# Reshaping a nanobody interface, mutation by mutation

Our target is the molybdopterin synthase sulfur carrier subunit from unclassified Euryarchaeota.

Target sequence: MNDAGGVKITLLAFGPLAETLNWKRNELTVPHSTKIDAVLRILEIDEWKSQGLLVAINGLRCGFEAELGQGDELALLPPVSGG

Starting nanobody, numbered sequentially along the chain: EVQLVESGGGLVQAGDSLRLSCTASGRIRESRGVAWFRQAPGKEREFVSVIFRVLDFTDYADSVRGRFSISADSAKNTVYLQMNSLKPEDTAVYYCAVSRPILNIFRIKVEDFDHWGQGTQVTVSS

A model of the two together, with the target as the first chain:
């Protein structure tokens, strides 16, 4: 079953997003060619995009249309408020 | 809170087809899996099929793969299970269920589902 076409990625959540998710690090298994935008919808945090959420794959900032590959590390970086 | 109502069950002959419907009282987030499970008398509830609309992903238990097909009509808040080439072994109460957020869509467990319908009986005579 696991060799049928999924990829496993590592999720890193920071700040208030980690509090919302109740974890700082987790794993997600999704089909090949899954985009970051779909991951945000899977996690039910897609509204954070309009609030300034940034994302990075393996330490490199990218857009929400980027595709995830096996072993990728996806960082979910909420905006830092001066408040 | 979402309530689920299954319909379309009944008594059919081996080899027949039947289509089950699962209608939700409200919108189900596309991120949540909608699945069919079944339970025969004296047996544990077992996975039949699942759809995750967020990914256009469907999966099936090996015992029904190639015979059953799951689909969704989001405008009607409804998920369907088309059951072809029915066998007496498919006799069971069929339950519709909605998942909590799942981190591994390739490993579906009963424990991943927190909203359940009351079930619809499917009886396949030989």
């Amino acid at each position: 079953m696991n060799d049928a076409g999924g990829v496993k990625i590592t999720l890193l959540a920071f700040g208030p997003l980690a509090e919302t998710l109740n974890w700082k690090r987790n794993e997600l298994t999704v089909p090949h060619s899954t985009k970051i935008d779909a991951v945000l919808r899977i996690l039910e945090i897609d509204e954070w995009k309009s609030q300034g959420l940034l994302v990075a794959i393996n330490g490199l900032r990218c857009g929400f249309e980027a595709e995830l590959g096996q072993g990728d590390e996806l960082a979910l970086l909420p905006p830092v408020s001066g408040g | 809170e979402v309530q689920l109502v299954e319909s379309g069950g009944g008594l059919v002959q081996a080899g027949d087809s039947l289509r089950l419907s699962c209608t939700a009282s409200g919108r189900i987030r596309e991120s949540r899996g909608v699945a069919w499970f079944r339970q025969a008398p004296g047996k544990e509830r077992e996975f039949v099929s699942v759809i995750f609309r967020v990914l256009d992903f469907t999966d099936y238990a090996d015992s029904v793969r190639g015979r059953f097909s799951i689909s969704a009509d989001s405008a009607k808040n409804t998920v369907y299970l088309q059951m072809n080439s029915l066998k007496p072994e498919d006799t069971a109460v069929y339950y519709c269920a909605v998942s909590r957020p799942i981190l591994n869509i390739f490993r579906i467990k009963v424990e991943d589902f927190d909203h359940w319908g009351q079930g619809t009986q499917v009886t396949v005579s030989s």

Everything we say about structures and binding comes from computational prediction, not from measurement.

## 1. R29D+V54E

We begin with R29D+V54E, which is predicted to weaken binding greatly. In the starting nanobody, R29 in CDR1 forms a salt bridge with the target's E44, while V54 in CDR2 rests against the target's helix at R41 and I42. The mutant has no reliable placement. Reversing a charge and charging a hydrophobic contact could each be responsible. The starting design remains our incumbent.

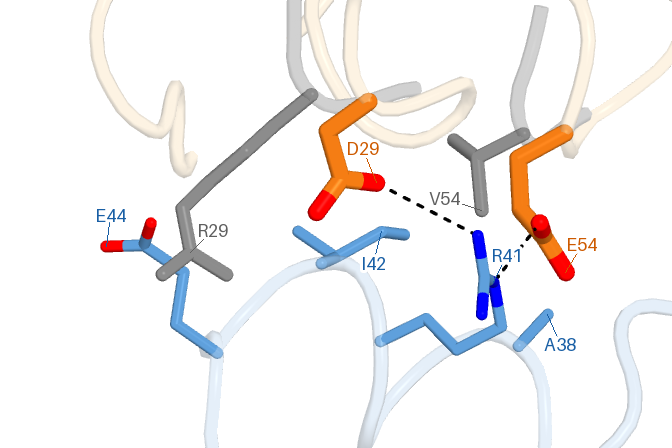
R29D+V54E near target residues R41, I42 and E44, with old side chains in gray, new ones in orange and the target's residues in blue. In every panel, a dashed line is a polar contact in that particular model; the discussion ignores those that don't recur across predictions.

## 2. S31K

With S31K, the modelled interaction gets much weaker. This CDR1 serine touches the target's I42 and hydrogen-bonds to its E44. You might expect lysine to pair with that glutamate, but no dependable complex emerges. Perhaps its positive charge comes too close to the target's R41.

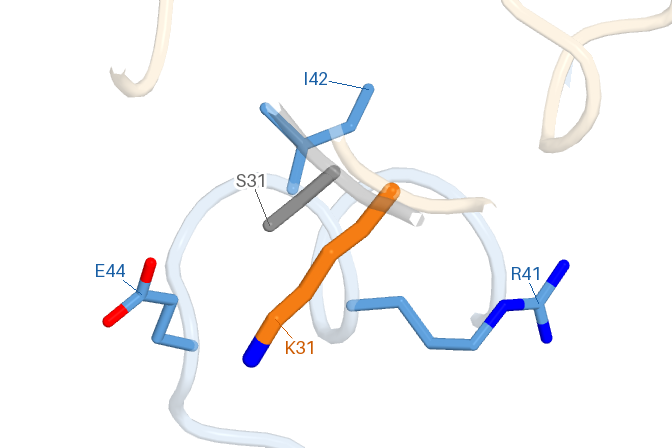
S31K beside target residues R41, I42 and E44.

## 3. S31E

Now the opposite charge: S31E leaves predicted binding about the same. The glutamate leans on the target's R41 but sits near the like-charged E44. Binder R29 loses its salt bridge to E44, while binder F57 gains contact with target P31. Gains and losses may cancel, and we keep the incumbent.

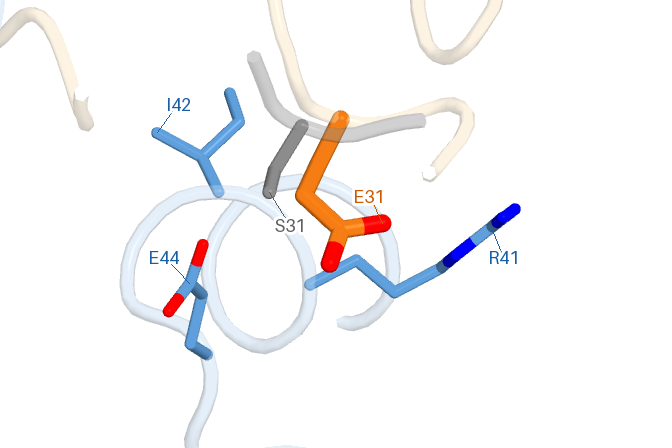
S31E with target residues R41, I42 and E44.

## 4. L103F+N104D

Moving to CDR3, L103F+N104D is a better predicted binder. Position 103 keeps its backbone hydrogen bond to T29 on a target strand, and the larger ring reaches beyond target L28 to N26 and L43. D104 lies against T29, as the asparagine did. It is tempting to credit the ring, but the mutations arrive together. We carry both forward.

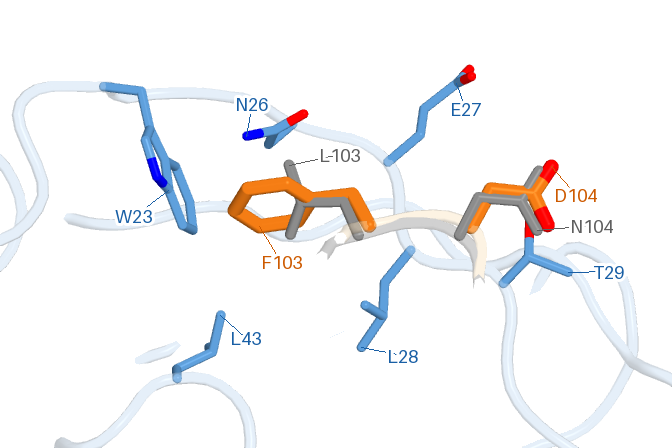
L103F+N104D near target residues N26, L28, T29 and L43.

## 5. S31G

S31G is predicted to strengthen binding. Glycine gives up the hydrogen bond to target E44 and only grazes R41 and I42. But notice CDR2: the binder's V54, L55 and F57 gain contacts with the target's A38, T34 and P31, respectively. Removing the side chain may let that neighbouring loop settle closer. G31 joins the incumbent.

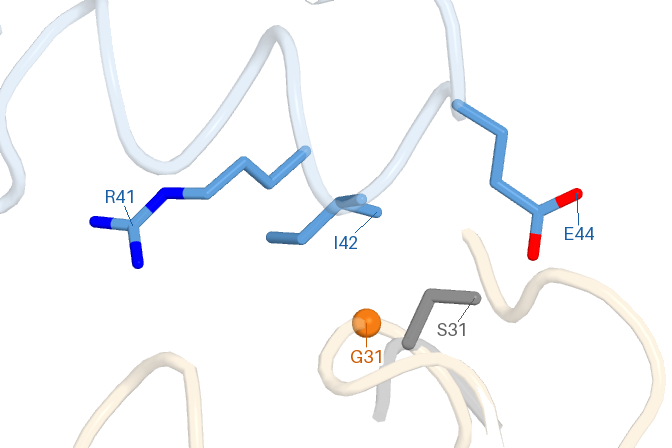
S31G next to target residues R41, I42 and E44.

## 6. G31I+F57E

G31I+F57E gives a far poorer predicted binder. We add a branched side chain where glycine skimmed the target's helix, and replace the ring on target P31 with a carboxylate. Crowding and lost hydrophobic contact are both plausible, but without a trustworthy bound structure we cannot choose.

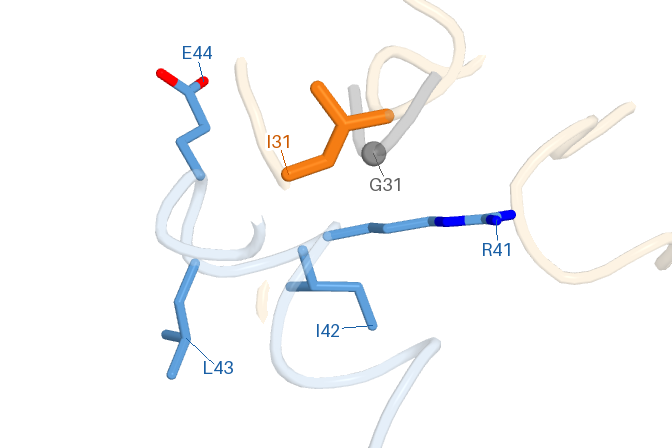
G31I among target residues R41, I42, L43 and E44.

## 7. F106Q

The modelled interaction gets weaker with F106Q. In the incumbent, this CDR3 ring spreads across the target's G5, G6, T29, V30 and P31. Glutamine retains only G6 and T29, and binder F103 shifts away from target N26 and L43. A broad, flat ring probably covers this glycine and proline surface better than a flexible amide.

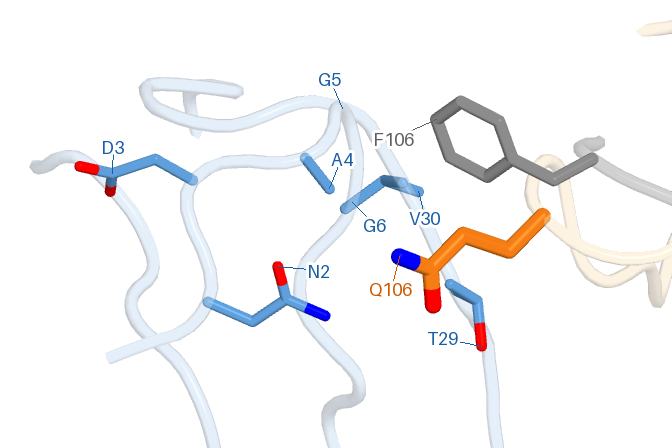
F106Q with target residues G5, G6, T29 and V30.

## 8. I105E

Next door, I105E is predicted to weaken binding sharply. Isoleucine sits against the target's V30 and P31 while its backbone hydrogen-bonds to T29. Glutamate hardly engages any of them, and CDR2 loses contacts too. A charge seems ill suited to this nonpolar spot, and may pull the backbone out of position.

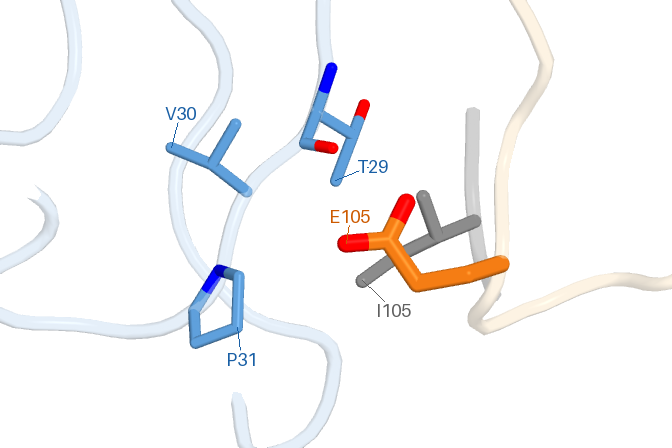
I105E beside target residues T29, V30 and P31.

## 9. I102F

I102F makes a much poorer predicted binder. Here in CDR3, isoleucine only brushes target L28 and I42, whereas phenylalanine engages W23, N26, L28 and L43. Why doesn't that help? Binder F103 loses N26 and L28, and binder L55 loses target T34. The adjacent rings appear to compete for the same patch.

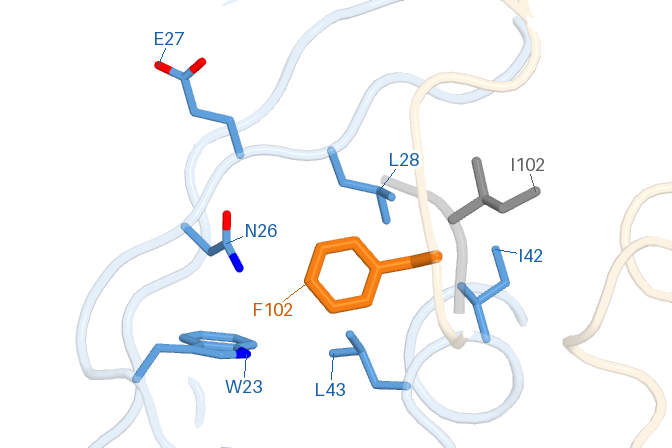
I102F among target residues W23, N26, L28 and L43.

## 10. E30D+V34M

With E30D+V34M, both in CDR1, the modelled interaction gets stronger. The shorter D30 preserves the salt bridge to target R41, and binder R29 gains one to target E47. Binder position 34 makes no lasting target contact before or after. Either mutation might adjust the loop's shape, and both enter the incumbent.

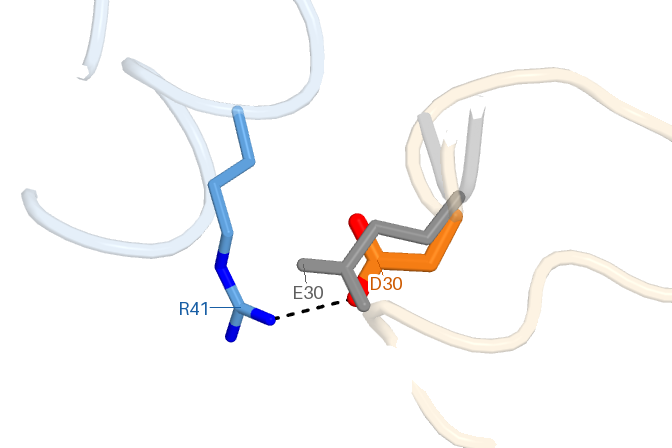
E30D next to target residue R41.

## 11. G31L+D104A

G31L+D104A is predicted to weaken binding severely. Previously, G31 lay lightly against the target's helix and D104 touched target T29; now the nanobody finds no convincing position. Leucine may crowd the helix, although trimming D104 could also matter.

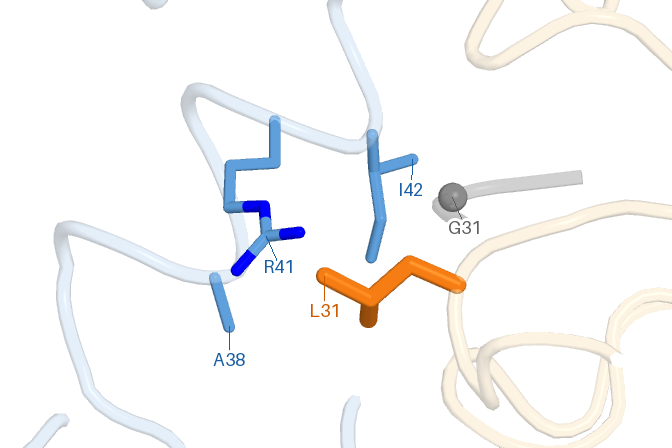
G31L near target residues A38, R41 and I42.

## 12. V54H+L55R

In CDR2, V54H+L55R yields a far poorer predicted binder. V54 normally covers the target's A38, R41 and I42, and L55 its P31, T34 and I42. The mutant's placement is too uncertain to read contacts from. Larger, polar side chains presumably fit this mostly nonpolar surface badly, and arginine may be repelled by R41.

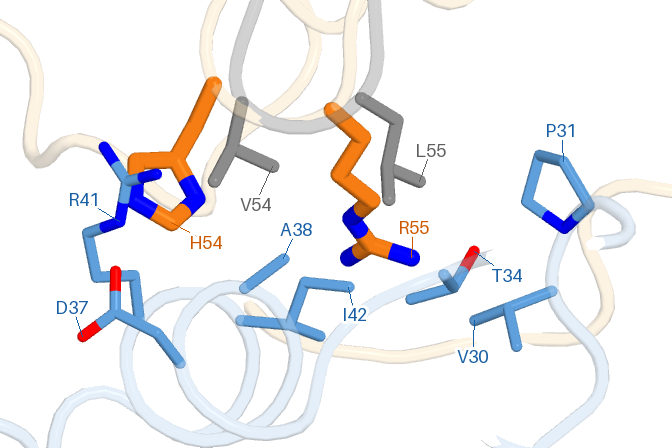
V54H+L55R laid onto the earlier design's pose, with target residues P31, T34, A38, R41 and I42.

## 13. G31Q+D104Q

For G31Q+D104Q, the modelled interaction gets far weaker. Unlike glycine, Q31 hydrogen-bonds to the backbone of target R41 and presses against I42 and E44. Yet Q104 nearly lets go of target T29, binder R29 loses its bridge to target E47, and binder L55 leaves target T34. The new hydrogen bond apparently cannot repay these losses, whichever mutation causes them.

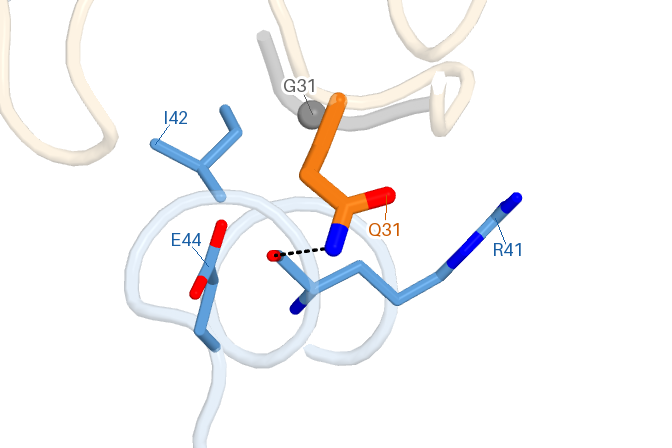
G31Q with target residues R41, I42 and E44.

## 14. I102R+F103L

I102R+F103L is a poorer predicted binder. R102 stays as marginal to the interface as isoleucine was, while L103 gives up the ring's contacts with target L11 and L43. Further along the binder, D104 loses contact with target T29, and I105 loses its backbone hydrogen bond there. This design alone cannot tell us which mutation loosens the loop.

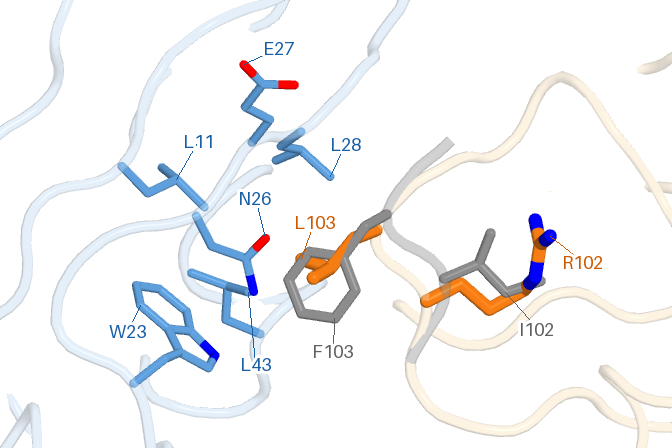
I102R+F103L near target residues L11, N26, L28 and L43.

## 15. F103L

F103L alone leaves the modelled interaction essentially unchanged. Leucine drops target L11, N26 and L43 but keeps L28 and the backbone bond to T29. So the ring's extra reach looks dispensable, which points to I102R in design 14 and cautions us against crediting L103F for design 4. The incumbent keeps F103.

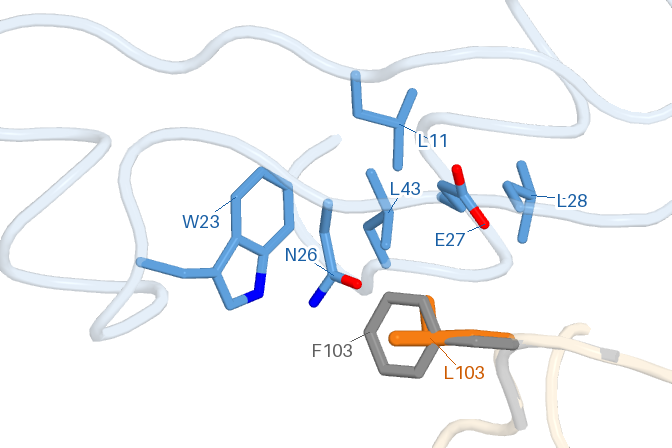
F103L with target residues L11, N26, L28 and L43.

## 16. F103R

At the same position, F103R is predicted to weaken binding greatly. Arginine keeps the backbone bond to target T29 but none of the ring's packing, and binder I105 loses its hold on target T29 and V30. Since leucine is tolerated, what seems to matter is a hydrophobic side chain on target L28.

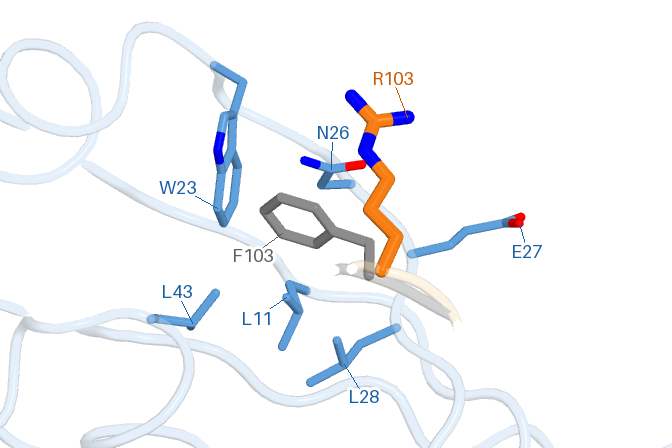
F103R among target residues L11, N26, L28 and L43.

## 17. F103L+I105V

F103L+I105V is about as good a predicted binder as the incumbent. L103 still rests on target L28, and although V105 gives up packing against target V30 and P31, both backbone bonds to T29 survive. Binder P101 also picks up target E44. Smaller hydrophobic residues seem sufficient to hold this stretch in place, but the incumbent stays.

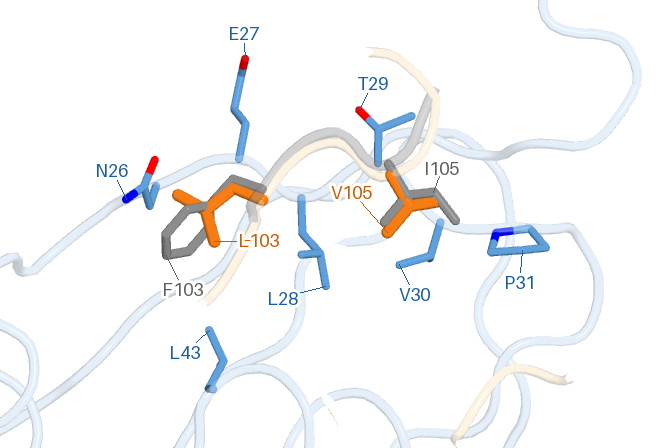
F103L+I105V beside target residues L28, T29, V30 and P31.

## What this target wants

Our best design carries E30D+S31G+V34M+L103F+N104D. It is a far better predicted binder than the start, with a confidently modelled interface.

Final sequence: EVQLVESGGGLVQAGDSLRLSCTASGRIRDGRGMAWFRQAPGKEREFVSVIFRVLDFTDYADSVRGRFSISADSAKNTVYLQMNSLKPEDTAVYYCAVSRPIFDIFRIKVEDFDHWGQGTQVTVSS

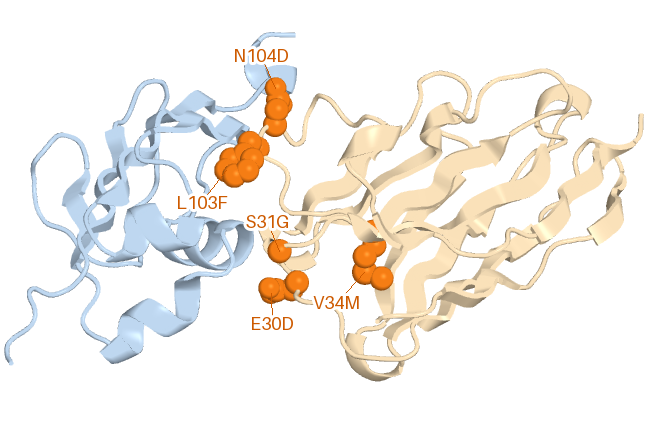
The whole final complex, with the target in pale blue, the binder in pale orange and side chains that differ from the start as orange spheres.

The predictions favor a CDR3 that pairs with the target's strand, with backbone hydrogen bonds from positions 103 and 105 to target T29. Around those bonds they favor hydrophobic side chains: phenylalanine or leucine at 103, isoleucine or valine at 105, and the ring of F106. In CDR2, nonpolar V54, L55 and F57 cover the target's surface from P31 to I42.

In CDR1, the favored arrangement matches charges, with binder R29 and R32 facing the target's acidic E44, D46 and E47, and binder D30 facing its R41. Glycine does best at binder position 31.

Finally, the predictions argue against lysine at 31, arginine at 103, glutamate at 105, glutamine at 106 and larger residues at 102. Here, a mutation that adds contacts of its own can still weaken predicted binding when its neighbours lose theirs.